User: The target is a putative acetyltransferase from Tolumonas.

Target sequence: MVIRRSEPQDMPQLTAIWLQASLHADEFLPAATWWHRQESMRKQLECGTEVWVADDENHVVGFVALNANELLELYVEPANYNQHLAEELLNFAKQHHPVLYHRACAEHADEIEFYQKQGFRIKEAHKHPVWQLEEYWMECRSA

Starting minibinder: SILDLIVEMQREPFGGNPKYKPFFDRMDEILERMRNTDDDEEHKKLIRELAQALTDLADAVRQ

Structure prediction before any mutation:
């Protein structure tokens, strides 16, 4: 397995991974609410976003997307879901970013626990004015 | 949005190649069904179908 920069031909698989992971994580939300939360994906893939993929013998199994020092998305295929792949992608991002930020939905307890174990700490908590869902701003500083 | 990403794929890098047209035709049909339903469970099923269609396109691109 190799971590490499994304290429245009990766787009279908990146979108598929994202759809599967996002639907699994937010399956308790009404579909309309879920669609409104998907707005960030277009920005990640259109505007010079830094995207790295985990490529396993010509099969993309996960990716991490960043904008400056913000980790926007970190997803792995549900079929290959394990903390080691996600940890590998996150460690790759940390190597290039002395400070990383991440926004997490407070209801995603497993996601928050994962980032806390990886050195992130909650800095702020805000309730989204439209969705009424609490969102955490998390930070990881490398020494 | 996801809908915008799929439209962008049809233009580049996959637009104009007849090998990929059937995959985009299927995705267009799924998107049309999504616009015509308000049912939460039907939307979720259609999202899963869309993800499978994208996986199938990815498989075709690797070949």
């Amino acid at each position: 397995m190799v971590i490499r920069r994304s290429e245009p031909q990766d787009m279908p698989q990146l979108t598929a991974i994202w759809l599967q992971a996002s639907l699994h994580a937010d399956e308790f939300l009404p579909a309309a609410t879920w669609w409104h939360r998907q707005e960030s994906m277009r920005k990640q893939l259109e505007c010079g976003t830094e995207v790295w993929v985990a490529d396993d013998e010509n099969h993309v199994v996960g990716f991490v997307a960043l904008n400056a020092n913000e980790l926007l998305e970190l997803y792995v295929e549900p079929a290959n879901y394990n903390q080691h792949l996600a940890e590998e992608l996150l460690n790759f991002a940390k190597q290039h970013h002395p400070v990383l930020y991440h926004r997490a939905c407070a209801e995603h307890a497993d996601e928050i626990e994962f980032y806390q174990k990886q050195g992130f700490r909650i800095k702020e908590a805000h309730k989204h004015p439209v969705w009424q869902l609490e969102e955490y701003w998390m930070e990881c500083r490398s020494a | 949005s996801i809908l915008d990403l799929i439209v962008e794929m049809q233009r580049e890098p996959f637009g104009g190649n007849p090998k990929y047209k059937p995959f985009f035709d299927r995705m267009d049909e799924i998107l049309e069904r999504m616009r015509n339903t308000d049912d939460d469970e039907e939307h979720k099923k259609l999202i899963r179908e869309l993800a499978q269609a994208l996986t199938d396109l990815a498989d075709a691109v690797r070949q």

All structures here, and all verdicts on whether a mutation strengthens, weakens or maintains binding, come from computation rather than measurement.

The first design is A58I. Binder Ala58, in helix 3, rests against target Gln13. What happens?

Expert: A58I is predicted to destabilize the complex strongly, so the starting design remains the reference. No reliable binding arrangement emerges. The helix probably lies too close to the target here to fit a larger, branched side chain.

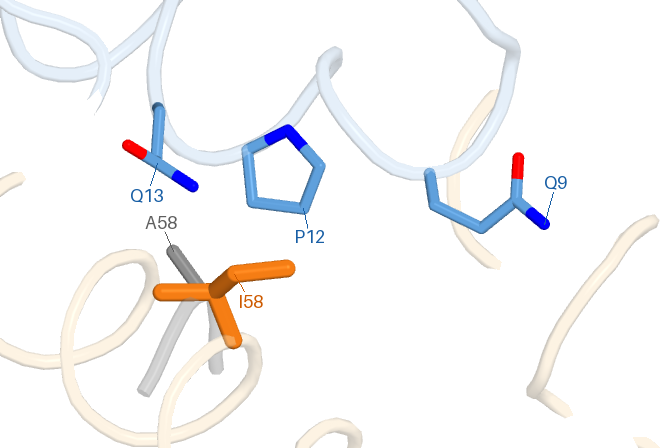
A58I near target Gln9, Pro12 and Gln13, with the old side chain gray, the new one orange and target residues blue. Only one of the repeated predictions is pictured each time, with dashes for its possible hydrogen bonds; the text follows the consensus of the predictions, so the two can differ.

User: What about F14H? Binder Phe14, in helix 1, packs against target Gln9 and Pro12.

Expert: This is predicted to destabilize the complex and is dropped. His14 makes no lasting target contact, and the binder shifts. A smaller, more polar ring likely covers the proline less well.

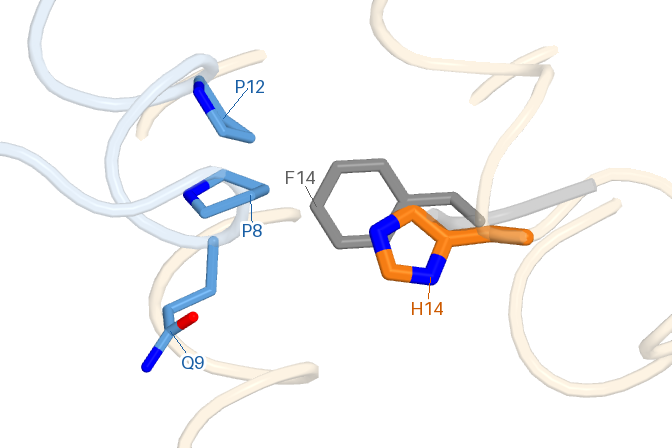
F14H with target Pro8, Gln9 and Pro12.

User: And A51E? Binder Ala51, in helix 3, touches target Leu19.

Expert: A large destabilization is predicted, and the reference stays. The binder finds no dependable placement, plausibly because glutamate forces both bulk and charge against a hydrophobic residue.

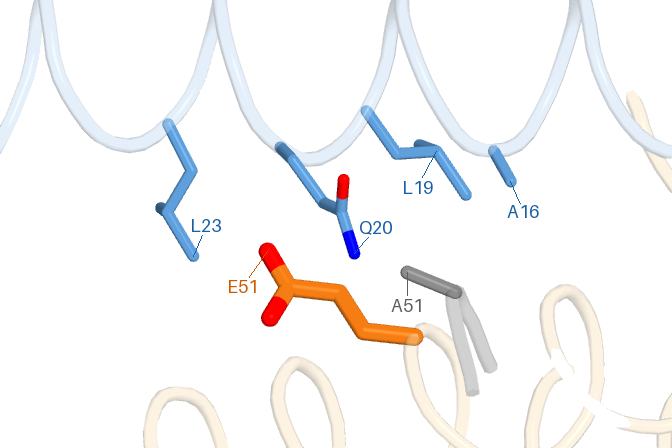
A51E overlaid on the reference pose, with target Ala16, Leu19, Gln20 and Leu23.

User: Next is I47D. Binder Ile47, also in helix 3, contacts target Leu19, Leu23 and Trp34.

Expert: The complex is predicted to be far less stable, so I47D is discarded. There is no trustworthy pose to inspect, but aspartate would give up nonpolar packing and put a charge where water has little access.

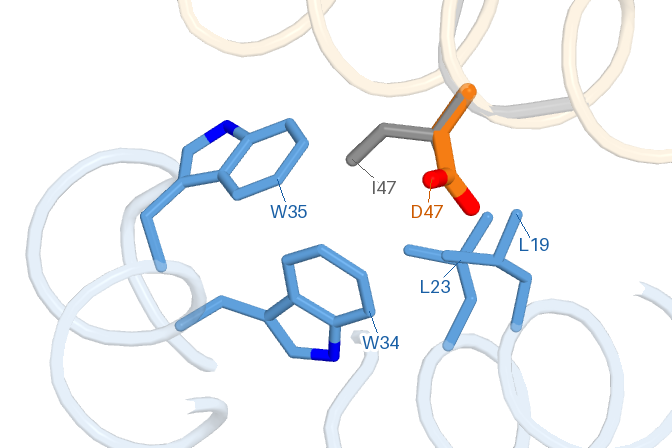
I47D overlaid on the reference pose, with target Leu19, Leu23, Trp34 and Trp35.

User: How does L54I fare? Binder Leu54 sits against target Pro12, Thr15 and Ala16.

Expert: It is predicted to destabilize the complex sharply and is not kept. Ile54 touches the same residues, but binder Met9 loses target Met11 and Pro12, and binder Ile2 loses target Leu19, while binder Ile6 gains target Trp18. Branching nearer the backbone may disturb how the helices settle, though the local contacts don't explain so large an effect.

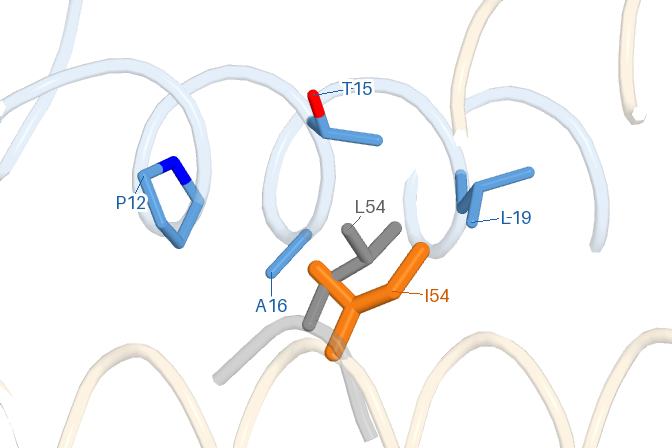
L54I with target Pro12, Thr15, Ala16 and Leu19.

User: What of S1A? Ser1, at the binder's tip, only grazes target Gln38, Glu39 and Arg42.

Expert: Predicted stability is about unchanged, and the reference stands. Ala1 skims the same residues, suggesting that the serine hydroxyl contributes little.

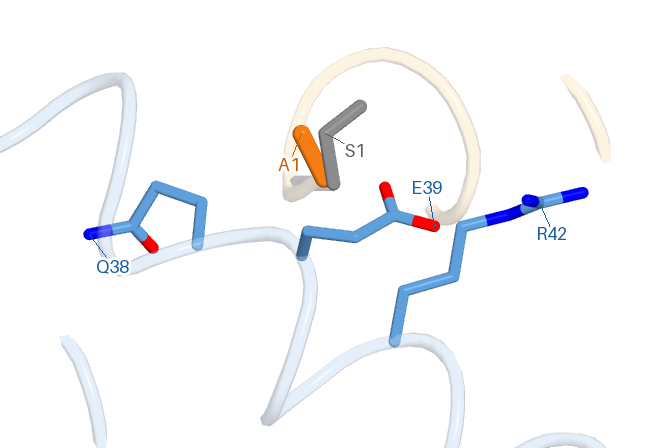
S1A with target Gln38, Glu39 and Arg42.

User: Now E42I. Binder Glu42, in helix 3, has no consistent contact with the target.

Expert: E42I is predicted to stabilize the complex, and this design becomes the reference. Ile42 makes no consistent contact either, so the interface doesn't explain the gain. An effect on the binder's own fold or charge is possible.

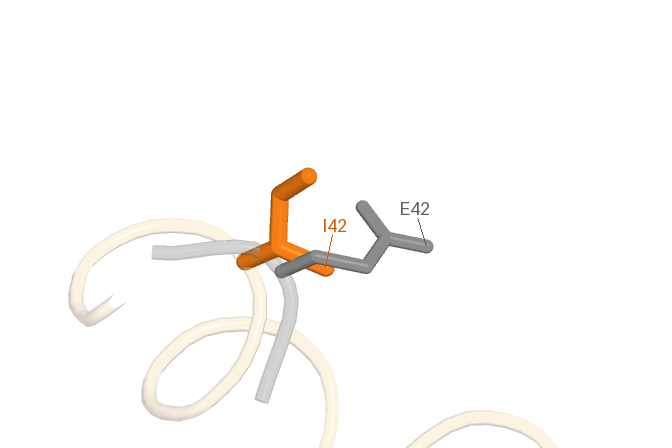
E42I, with no target residue near enough to draw.

User: And Q10N on that background? Binder Gln10, in helix 1, makes no lasting target contact.

Expert: The prediction is a more stable complex, so Q10N joins E42I in the reference. Asn10 packs against target Met11 and Pro12 and hydrogen-bonds to Thr15. The binder shifts, with its Ile2 leaving target Thr15 for Met41 and Arg42, and its Ile6 reaching Thr15. The shorter side chain seems to place its amide well for the threonine hydroxyl, though the repositioning may also contribute.

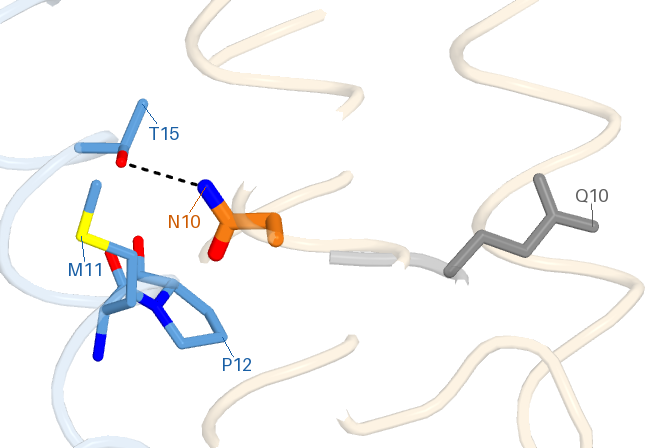
Q10N with target Met11, Pro12 and Thr15, the previous binder overlaid on the new pose.

User: What does L5F do? In the reference, binder Leu5 touches target Leu45.

Expert: It leaves predicted stability much the same and is not adopted. Phe5 reaches target Arg42 and Glu46 as well as Leu45. There appears to be room for a ring, but wider contact brings no clear benefit.

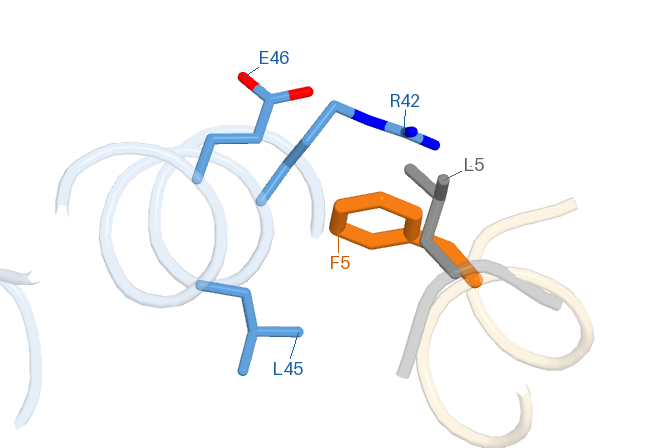
L5F with target Arg42, Leu45 and Glu46.

User: How about L3E? Binder Leu3 just brushes target Trp18 and Leu19.

Expert: This mutation is predicted to destabilize the complex, so Leu3 stays. Glu3 has no lasting target contact, and binder Ile2 loses target Met41 and Arg42 as helix 1 rearranges its contacts. Nonpolar character may help seat that helix, even from the edge of the interface.

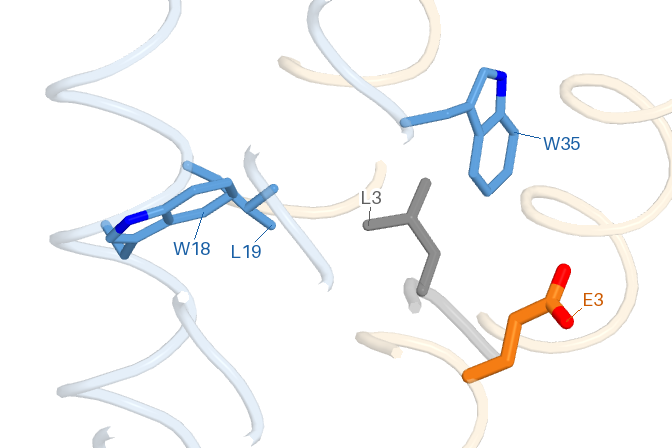
L3E with target Trp18, Leu19 and Trp35.

User: Next is L54R, replacing the binder leucine that meets target Pro12, Thr15 and Ala16.

Expert: Severe destabilization is predicted, and the reference is retained. No credible pose results. A long, charged side chain probably cannot fit this largely nonpolar spot, and together with L54I this suggests that shape matters as well as hydrophobicity.

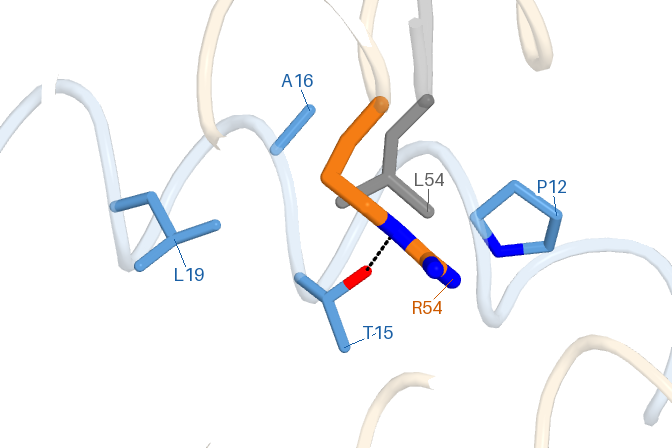
L54R with target Pro12, Thr15, Ala16 and Leu19.

User: And I6V? Binder Ile6 now packs against target Thr15, Trp18 and Met41.

Expert: The complex is predicted to be about as stable as before, and Ile6 stays. Val6 holds Thr15 and Met41 but loses Trp18. The remaining nonpolar packing apparently suffices.

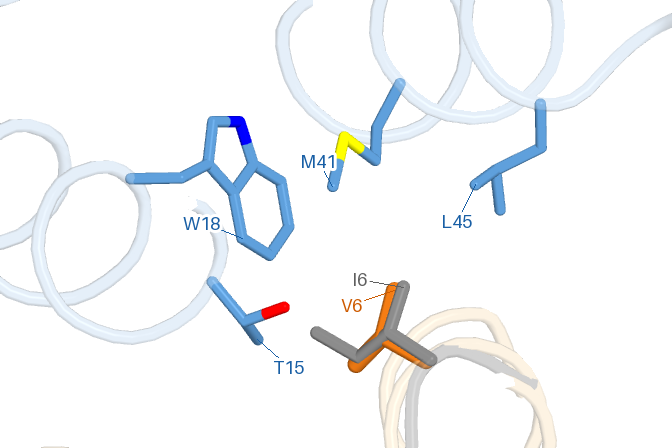
I6V with target Thr15, Trp18, Met41 and Leu45.

User: What about P13L? Binder Pro13, in helix 1, has no persistent target contact in the reference.

Expert: P13L is predicted to stabilize the complex and is carried forward with E42I/Q10N. Leu13 packs against target Met11. Further along, binder Ile2 gains target Trp18 and Trp34, and binder Leu5 gains target Arg42. Leucine likely helps by covering the methionine, and it may also steady the helix by supplying the backbone NH that proline lacks.

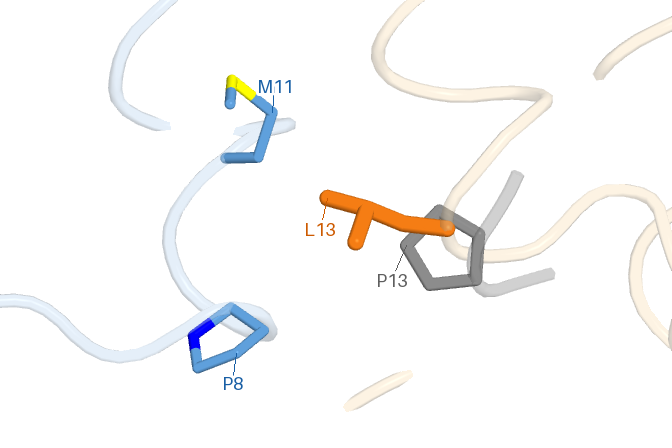
P13L with target Pro8 and Met11.

User: Now L3I. Binder Leu3 makes only glancing contact with target Leu19.

Expert: No real change in stability is predicted, so the reference holds. Ile3 grazes Leu19 too. Set beside L3E, this suggests that being nonpolar matters more here than exact shape.

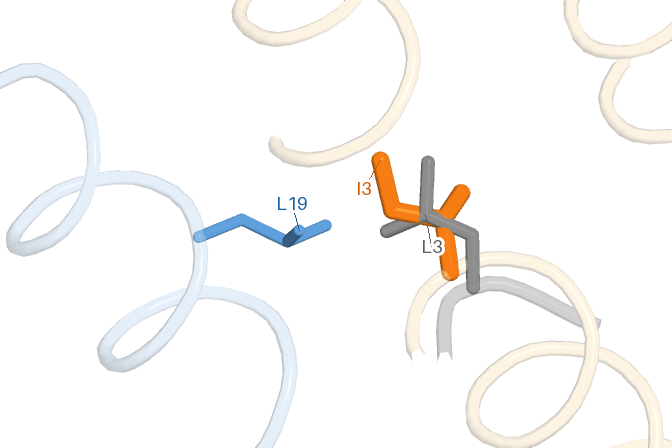
L3I with target Leu19.

User: How does L57M fare? Binder Leu57, in helix 3, lies against target Pro12.

Expert: Predicted stability is preserved, and the reference is unchanged. Met57 keeps the Pro12 contact, and its flexible nonpolar chain seems to do the same job.

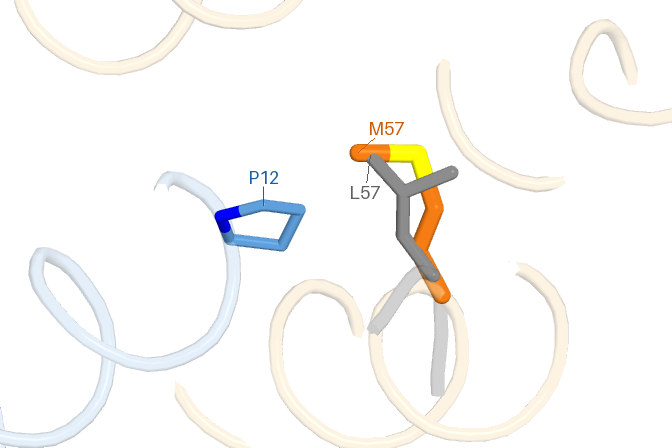
L57M with target Pro12.

User: And I47V? Binder Ile47 currently contacts target Leu19 and Leu23.

Expert: This is predicted to be roughly neutral and is not taken up. Val47 keeps Leu23 but loses Leu19. The contrast with aspartate suggests that the site tolerates a smaller residue if it stays hydrophobic.

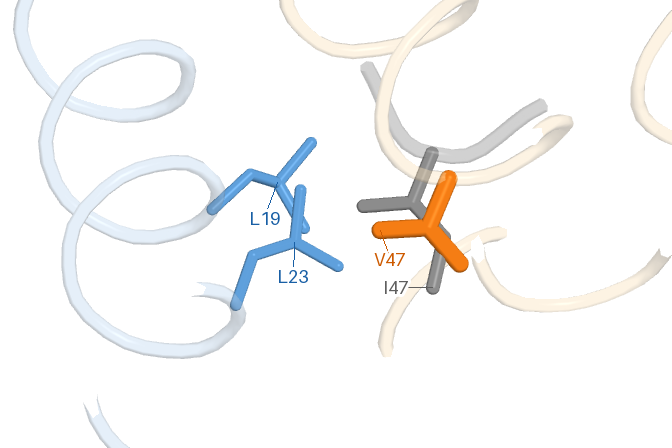
I47V with target Leu19 and Leu23.

User: What of L50I? Binder Leu50 packs against target Leu19.

Expert: The complex is predicted to be neither stabilized nor destabilized, so Leu50 remains. Ile50 still meets Leu19. The same swap is costly at binder position 54, so this site is probably less constrained.

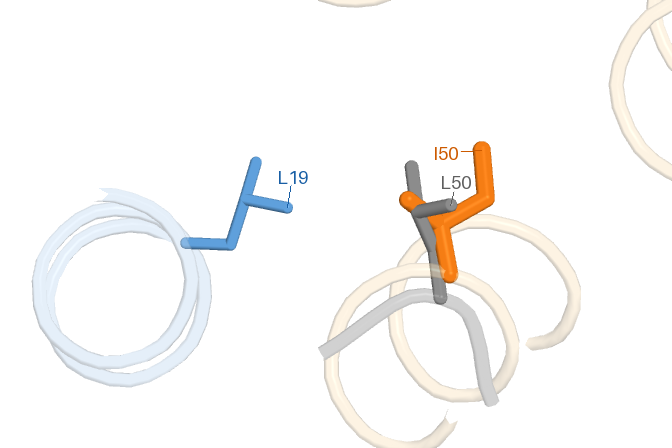
L50I with target Leu19.

User: Next is F14L. Binder Phe14 still rests on target Gln9 and Pro12.

Expert: Destabilization is predicted, and Phe14 is kept. Leu14 only skims Pro12, and neighboring binder Leu13 trades target Met11 for Pro8. Since histidine also falls short, the site likely favors a ring that is both broad and nonpolar.

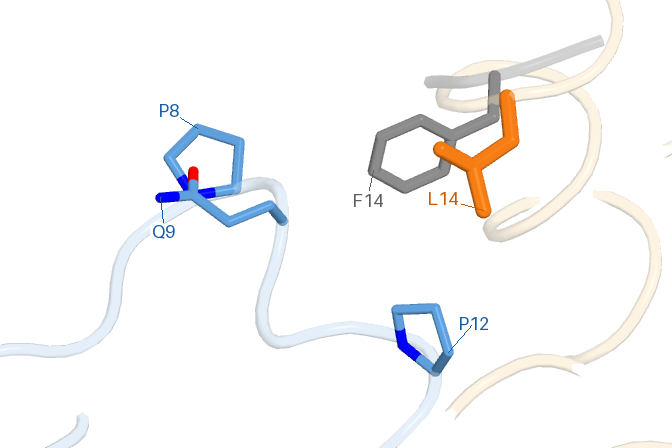
F14L with target Pro8, Gln9 and Pro12.

User: And I47L, replacing the binder isoleucine against target Leu19 and Leu23?

Expert: Predicted stability stays about level, and so the reference is unchanged. Leu47, like valine, touches only Leu23. Binder Thr55 and Arg62 gain hydrogen bonds to target Gln20 and His59, respectively, while helix 1 loses some packing. Different aliphatic shapes seem to serve equally well here.

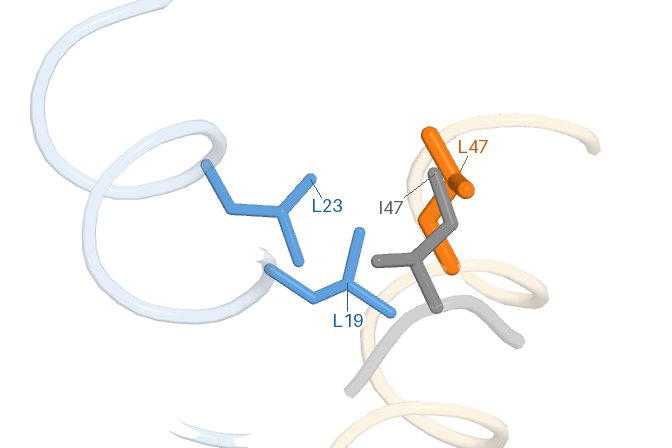
I47L with target Leu19 and Leu23.

User: Which design is best overall, and what does this target want from a binder?

Expert: The best is Q10N/P13L/E42I, predicted to form a far more stable complex than the starting design.

Its sequence: SILDLIVEMNRELFGGNPKYKPFFDRMDEILERMRNTDDDEIHKKLIRELAQALTDLADAVRQ

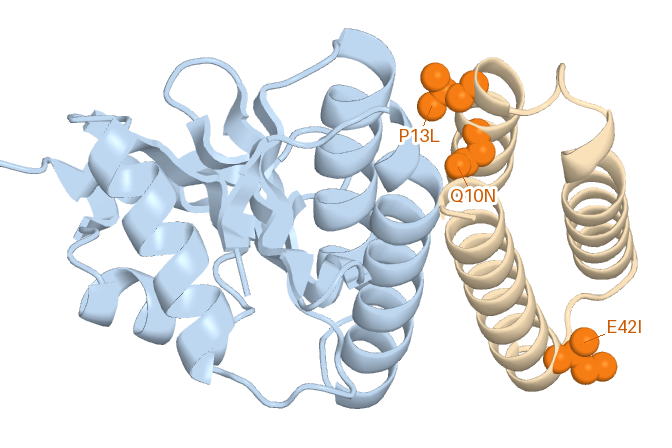
The final complex, with the target pale blue, the binder pale orange and the mutated side chains as orange spheres.

The predictions favor close, mostly nonpolar packing along the target helix running from Pro8 to Leu23. In binder helix 3, they favor alanine at 51 and 58, leucine at 54 against target Pro12, Thr15 and Ala16, and an aliphatic residue at 47 against target Leu23. Positions 50 and 57 accept the similar hydrophobic residues tried. Binder Arg48 adds a modelled salt bridge to target Glu27, and binder Arg62 a hydrogen bond to the backbone of target Asn58, though neither position is varied.

In binder helix 1, they favor Asn10 for its hydrogen bond to target Thr15, Leu13 against target Met11, and Phe14 over target Gln9 and Pro12. Nonpolar residues at binder positions 2, 5, 6 and 9 cover the patch around target Trp18, Met41 and Leu45, with some latitude in size at 5 and 6. Isoleucine is also preferred to glutamate at binder position 42, for no evident interface reason.

The predictions disfavor the charged residues tried at binder positions 3, 47, 51 and 54, extra bulk at 58, and even conservative replacements for Leu54 or Phe14.